# Minibinder designs against Microbacterium MutT

A tryptophan sits midway along a strand of the target, MutT from Microbacterium, a NUDIX-family 8-oxo-dGTP pyrophosphatase. That strand is the site of an 82-residue minibinder. Every structure and outcome here is computed, and none comes from a measurement.

Target sequence: MKAAQLRESAYVIAFTADGSHVLLAPRDDGAGLEIPGGGRDARESIRDAALRETFEETGVTIAGELRKLLVHLDWFFDESDGRMYVSKQHFFIASLPPRTPVSDQSLLTETSSAGDHLNPNDADVIALAFQKRL

Starting binder: MKKISKELENQLFFINIRVKKKDGSKIEFPLRVNLSEFEEEVEKYEEKEEEAKKKGDKSEKAEFYKAFVEYADEIIKIILQD

Folding the sequences together gives this model.
């Protein structure tokens, strides 16, 4: 068994205090929205990566506690080249204080329909985050 | 196995194992488990692989069990990495 090539990334699912809206970020390709986050830089913690990416993508500074929600491990093996690739995605829950500055108010998406903008796994992550936000 | 914190023991994982075979076909194992539940799944598949081996079963299902068991140890190692 050959050693896997590992990439780590971090994501924040932030709800308004009443849970009515969740913060999403514009996709780089312009084709909709995604959960804020991205890859960890070599010299930063996973928590710092989550905070940095969220600010970069949405203008939001998360000031409160980040709570661990889940880790998504996407493990891929290609038999034709014998290589293994692993994506380890860390998801956190946060709460947005009232009047939190956002670069674009349309990024505050109604929680009930947020999954409609997302791939099935991310939609499930949002739903679980809503259940566990308290 | 490395000593495991209570946080890691209770951590929820979405695990998606994907294998692209040489013939271009794909196998996918989506799981939503904590670590001990994943270890239970591995035990179940080890039993099924052993049964298939005894019968000489070469079906797609038997290949599925074999592939899952083969990759499980690497997945656990990655889960345990800091």
């Amino acid at each position: 068994m050959k050693a896997a090539q590992l990439r780590e990334s971090a994501y924040v699912i932030a709800f308004t205090a009443d849970g009515s809206h969740v913060l999403l970020a514009p996709r780089d390709d312009g084709a909709g929205l995604e959960i804020p986050g991205g890859g960890r830089d070599a010299r930063e913690s996973i928590r710092d990566a989550a905070l940095r990416e969220t600010f970069e993508e949405t203008g939001v500074t998360i000031a409160g506690e980040l709570r661990k929600l889940l880790v998504h491990l996407d493990w891929f093996f290609d038999e034709s080249d014998g290589r293994m690739y692993v994506s380890k995605q860390h998801f956190f829950i946060a709460s947005l204080p009232p009047r939190t500055p956002v670069s674009d108010q349309s990024l505050l998406t109604e929680t009930s329909s947020a999954g409609d903008h997302l791939n099935p796994n991310d939609a499930d992550v949002i739903a679980l985050a809503f259940q566990k936000r308290l | 196995m490395k000593k495991i914190s209570k946080e890691l023991e209770n951590q929820l994982f979405f695990i998606n194992i994907r294998v692209k075979k040489k013939d271009g076909s794909k196998i996918e194992f989506p799981l939503r488990v904590n670590l001990s539940e994943f270890e239970e799944e591995v035990e179940k598949y080890e039993e099924k692989e052993e049964e298939a081996k005894k019968k000489g079963d070469k079906s797609e299902k038997a290949e599925f069990y074999k592939a899952f068991v083969e990759y499980a140890d690497e997945i656990i190692k990655i889960i345990l990495q800091d």

The binder's first strand pairs with target residues V71 to E79 through backbone hydrogen bonds. Its third helix lies against target M1, L6, L73, W75, F77 and M84, while R32 on its second strand reaches target N121 and D124. Each design changes the current lead, initially the starting binder. Changes always refer to binder residues.

## Design 1: R18->D and D82->Y

R18->D with D82->Y seems to hurt predicted binding, so the starting binder stays. On the first strand, D18 keeps the backbone bonds to target W75 and F77 but loses arginine's salt bridge to target D74. An acid probably suits that acidic neighbor poorly. Binder position 82, at the tail, makes no steady contact either way.

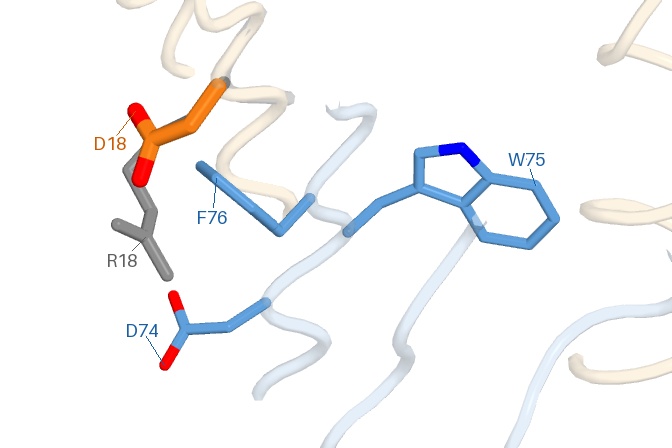
R18->D beside target D74, W75 and F76, with the old side chain gray, the new one orange and target residues blue. Here and below, any dashes link polar atoms that lie close in one sampled model; a bond that most other predictions lack is treated as absent in the text.

## Design 2: F13->Y, K20->R and D82->Y

Relative to the current lead, F13->Y, K20->R and D82->Y make the predicted interaction weaker. Binder Y13 rests on target V71 as phenylalanine does, R20 adds a salt bridge to target D78, and Y82 stays out of steady contact. These contacts do not explain the decline.

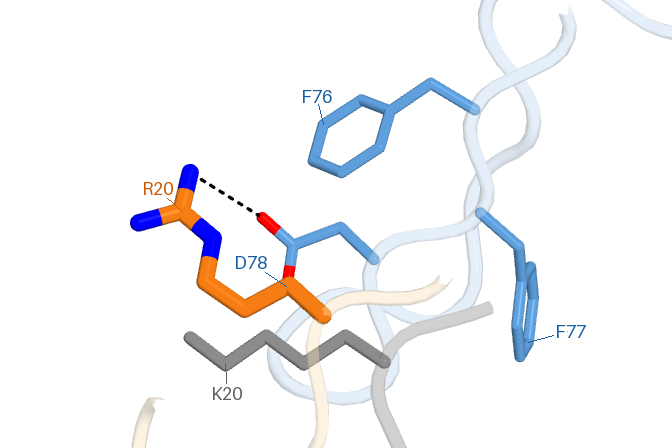
K20->R with target F76, F77 and D78.

## Design 3: F14->I, K22->R and R32->H

The binder bearing F14->I, K22->R and R32->H is predicted to engage the target less tightly than the current lead. The smaller I14 keeps target L70 and H72 but no longer reaches V125, and H32 gives up target N121 and D124. In the loop after the first strand, R22 adds a hydrogen bond to the backbone of target E79. No single change can be blamed.

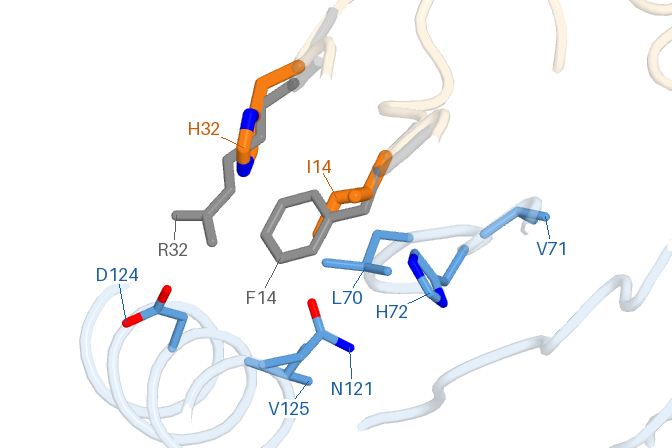
F14->I and R32->H with target L70, V71, H72, N121, D124 and V125.

## Design 4: F13->R, R18->K and E74->R

F13->R, R18->K and E74->R seem to hurt binding badly in the model, which finds no reliable placement for the binder. In the lead, these positions touch target V71, D74 and M84, respectively. Putting charge against the nonpolar V71 is one possible cause, but there are no new contacts to check.

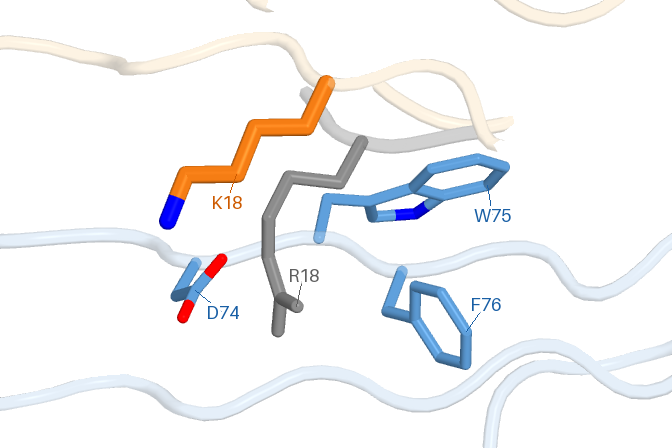
R18->K, laid onto the earlier design's pose, with target D74, W75 and F76.

## Design 5: K20->R and Y71->A

Compared with the current lead, K20->R and Y71->A make the predicted interaction much stronger, and both carry forward. R20 keeps lysine's contacts along target F76 to E79. On the third helix, Y71 leans on target M1 and F77, whereas A71 sits against W75. Removing the bulky ring may let the helix settle over the tryptophan, although neither change is tested alone. The backbone bonds from binder I78 and Q81 to target K88 disappear.

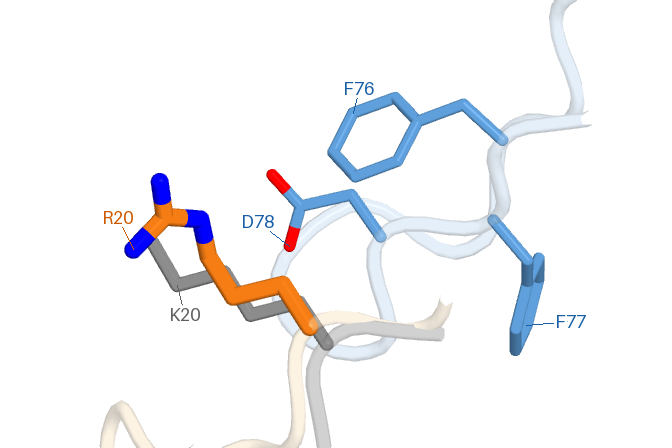
K20->R alongside target F76, F77 and D78.

## Design 6: I15->M and Q81->F

With I15->M and Q81->F, the binder is expected to hold the target far less tightly than the current lead. Strand position 15 only grazes target L73 with either side chain, and F81, at the end of the third helix, loses glutamine's faint contact with target L6. Binder F13 and I79 leave target L73 as I75 moves onto it, so disturbed packing around that leucine may contribute.

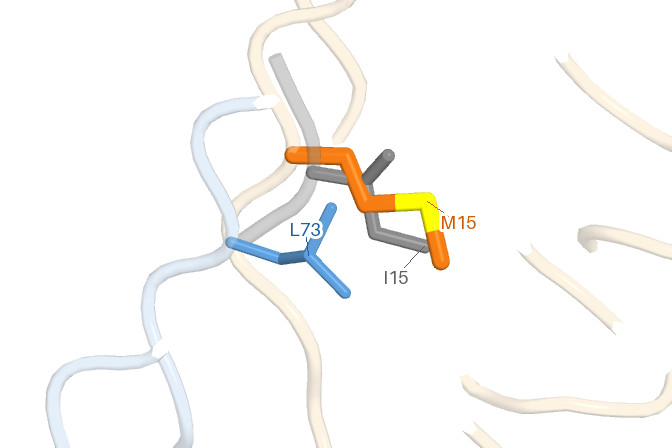
I15->M next to target L73.

## Design 7: F13->Y, F14->L and K22->P

F13->Y, F14->L and K22->P together seem not to matter for predicted binding, and the lead is unchanged. Y13 still covers target V71 and L73. L14 loses target V125, P22 loses the backbone bond to target E79, and binder R32 lets go of target D124. Gains elsewhere, including binder I15 against target L73, may compensate.

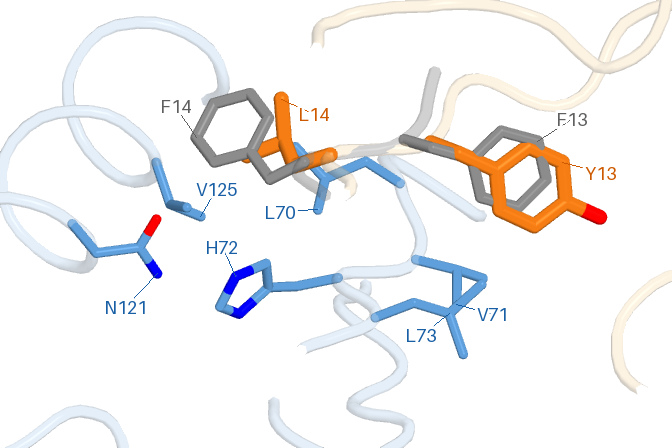
F14->L and F13->Y with target L70, V71, H72, L73, N121 and V125.

## Design 8: I15->Y, R18->Y and K22->R

Against the current lead, I15->Y, R18->Y and K22->R make the modelled interaction much weaker, leaving no dependable pose. Tyrosine at 18 cannot form the salt bridge to target D74, and tyrosine at 15 may be too bulky beside target L73. R22 keeps a positive charge where lysine meets target E79.

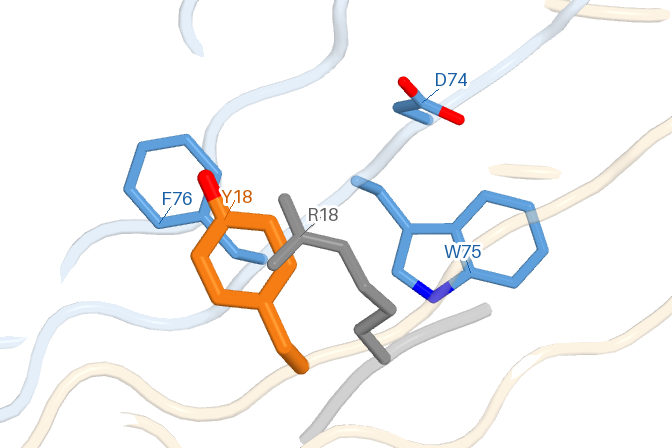
R18->Y with target D74, W75 and F76.

## Design 9: F14->L, R18->K and I78->S

The binder carrying F14->L, R18->K and I78->S is predicted to engage far less tightly than the current lead. L14 again loses target V125, as it does without overall cost in design 7, and K18 keeps the salt bridge to target D74. Suspicion therefore falls on the third helix, where S78 hydrogen-bonds to target K88 but gives up isoleucine's packing against V86 and K88.

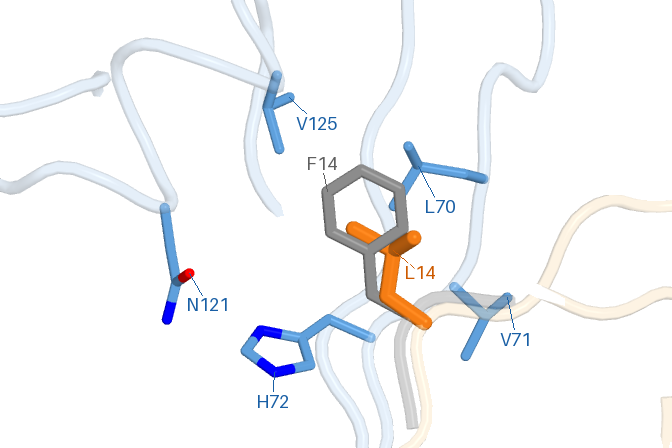
F14->L with target L70, V71, H72, N121 and V125.

## Design 10: E70->K and A71->E

E70->K with A71->E seems to hurt computed binding severely. Binder K70 only brushes target M1, which the glutamate packs against. Binder E71 touches target M1, W75 and M84, but this places a charge among nonpolar side chains, where shedding water is probably costly.

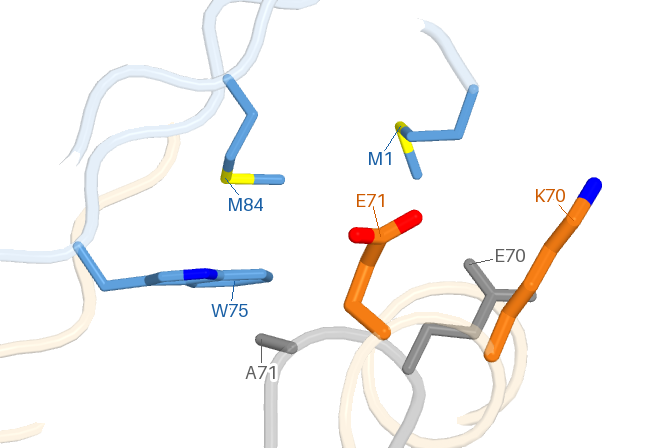
A71->E and E70->K with target M1, W75 and M84.

## Design 11: F13->Y, E70->L and I75->L

Relative to the current lead, F13->Y, E70->L and I75->L make the predicted interaction stronger, and all three carry forward. Binder L70 extends glutamate's contact with target M1 to W75 and M84. Binder L75 keeps target W75 and adds L73 and V86. Y13 touches the same residues as F13, so fuller nonpolar coverage by the helix is the likeliest explanation.

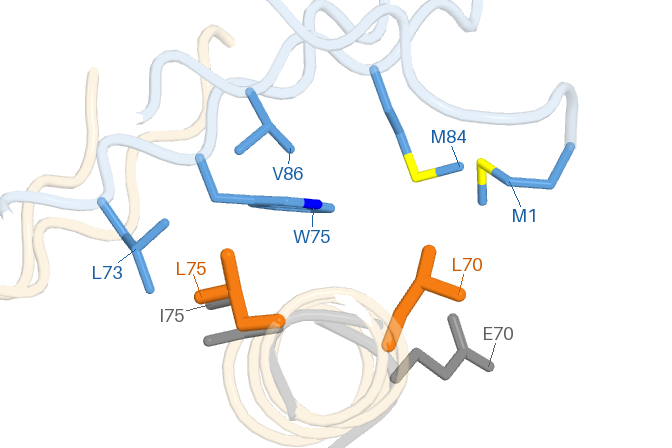
I75->L and E70->L with target M1, L73, W75, M84 and V86.

## Design 12: I17->E and I79->L

Bearing I17->E and I79->L, the binder is modelled as gripping much less tightly than the current lead, and its pose shifts. I17 packs against target W75 from the first strand, whereas E17 makes no steady contact. Binder L79 still meets target L73 from the helix. Replacing a nonpolar partner of the tryptophan with a charge is the more plausible cause.

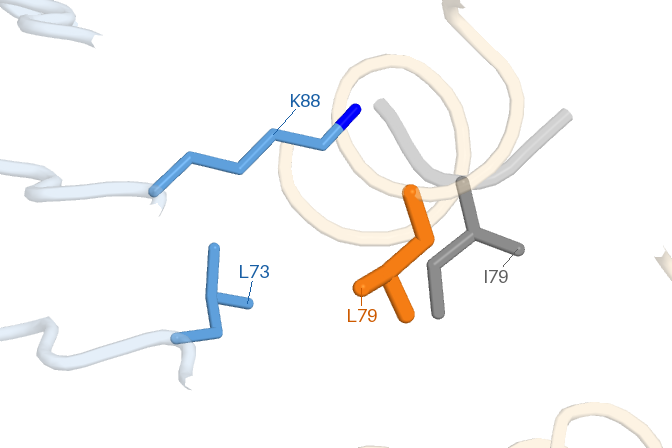
I79->L with target L73 and K88.

## Design 13: K22->Y and R32->H

K22->Y with R32->H seems to make no real difference to predicted binding, so the lead stays. Y22 keeps the backbone bond to target E79 and also touches S80. H32 again loses target N121 and D124, while binder F14 gains target L128. The arginine's contacts appear dispensable or replaceable here.

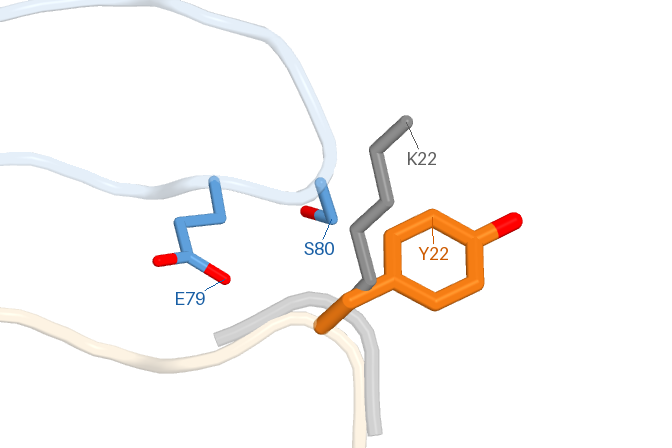
K22->Y with target E79 and S80.

## Design 14: I15->K and N16->Y

Next to the current lead, I15->K and N16->Y make the predicted interaction far weaker, with no trustworthy pose. In the lead, I15 packs on target L73, and the backbone of N16 bonds to target L73 and W75. A charge beside the leucine or a large ring mid-strand could disrupt that pairing.

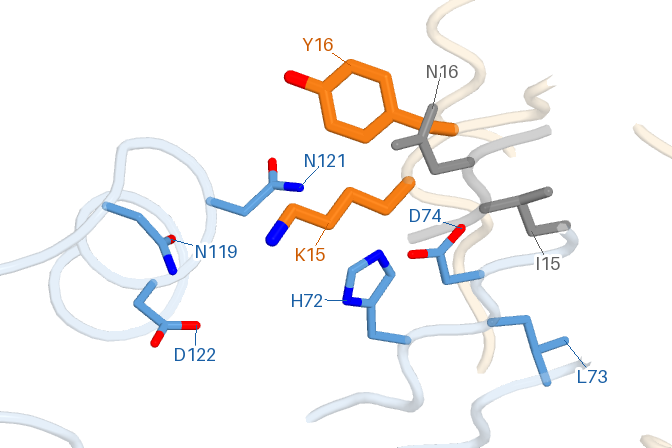
I15->K and N16->Y, laid onto the earlier design's pose, with target H72, L73, D74, N119, N121 and D122.

## Design 15: F14->D, R18->Y and L70->Q

The binder with F14->D, R18->Y and L70->Q is expected to engage much less tightly than the current lead. D14 hydrogen-bonds to target H72 but loses V125 and sits near the like-charged D124. Y18 touches target D74 without a salt bridge, and binder Q70 loses target M1, W75 and M84. The strand's backbone bonds survive, which suggests that they are not enough without suitable side chains.

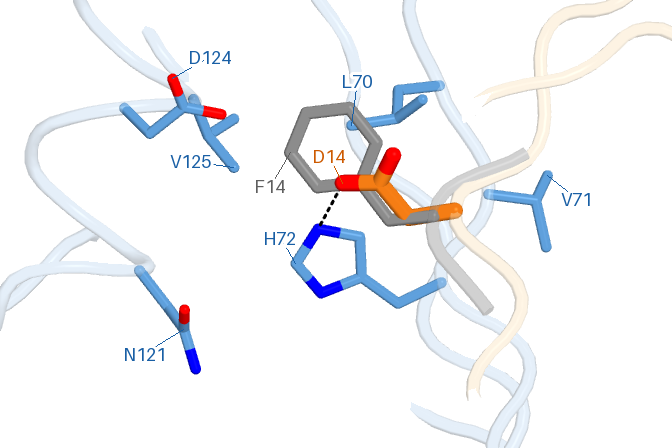
F14->D with target L70, V71, H72, N121, D124 and V125.

## Design 16: L70->M and A71->I

L70->M with A71->I seems to hurt predicted binding greatly. Binder M70 retains only target M1, and I71 touches target W75 as alanine does. Binder L75 also loses target L73 and V86. Both new residues are nonpolar, so shape is the likely problem: the branched I71 may hold the helix away from the target.

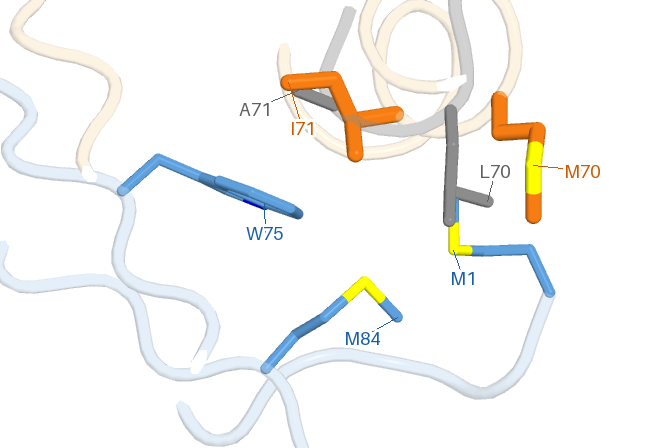
L70->M and A71->I with target M1, W75 and M84.

## Design 17: F14->M and I78->L

Relative to the current lead, F14->M and I78->L leave the predicted interaction neither stronger nor weaker, and neither is kept. M14 reaches target L70, H72 and V125, as phenylalanine does. Binder L78 keeps target V86, adds L6 and meets K88 through a backbone bond. Both positions seem to accept another sizeable nonpolar residue.

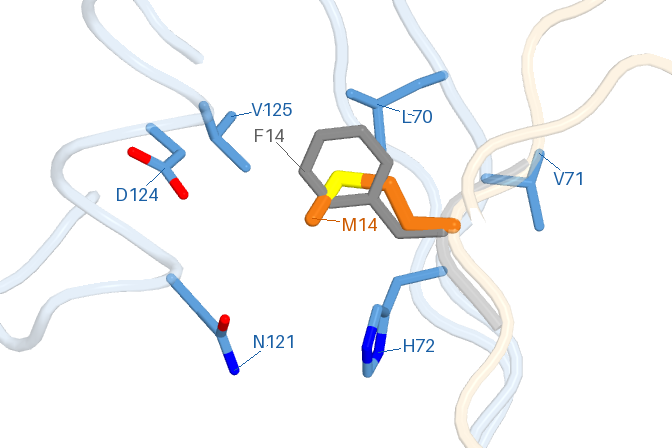
F14->M with target L70, V71, H72, N121, D124 and V125.

## Design 18: Y13->F and R20->K

The binder bearing Y13->F and R20->K is predicted to engage about as tightly as the current lead, which stays. F13 keeps target V71 and L73, while K20 keeps the backbone bonds but loses the salt bridge to target D78. Undoing these two changes costs little, pointing to the helix changes as the main source of the earlier gains.

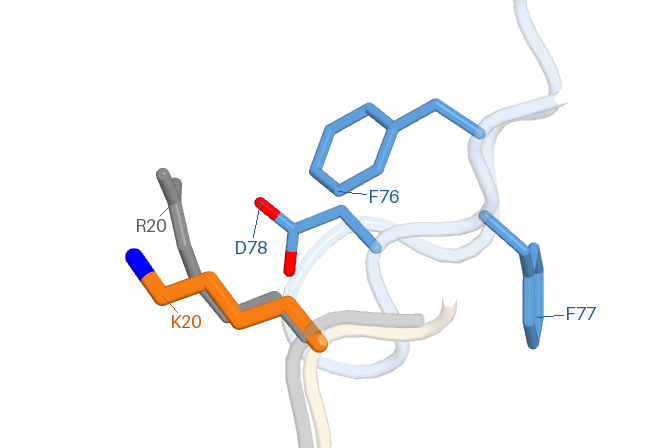
R20->K with target F76, F77 and D78.

## The resulting binder

Design 11 is the best overall, with a confidently modelled interface and predicted binding far stronger than at the start. It carries F13->Y, K20->R, E70->L, Y71->A and I75->L.

Final sequence: MKKISKELENQLYFINIRVRKKDGSKIEFPLRVNLSEFEEEVEKYEEKEEEAKKKGDKSEKAEFYKAFVLAADELIKIILQD

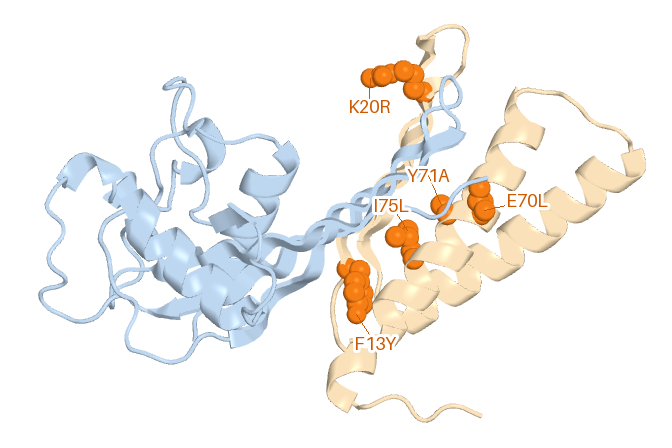
The whole final complex, target pale blue and binder pale orange, with side chains that differ from the start as orange spheres.

## What this target wants

The predictions favor a binder strand paired with target V71 to E79, plus a helix covering the nonpolar patch around target W75. On the helix, they favor leucine at binder positions 70 and 75, a small alanine at 71, and isoleucine or leucine at 78 against target V86. On the strand, they favor an aromatic at 13, a sizeable nonpolar residue at 14, isoleucine at 15 and 17, and arginine at 18 facing target D74. Binder position 20 accepts lysine or arginine, and 22 and 32 look more permissive.

The predictions disfavor charge against the nonpolar patch, bulk at binder position 71, small polar residues at 78, and acids near target D74 or D124. Because every design combines changes, these preferences for individual positions remain inferences.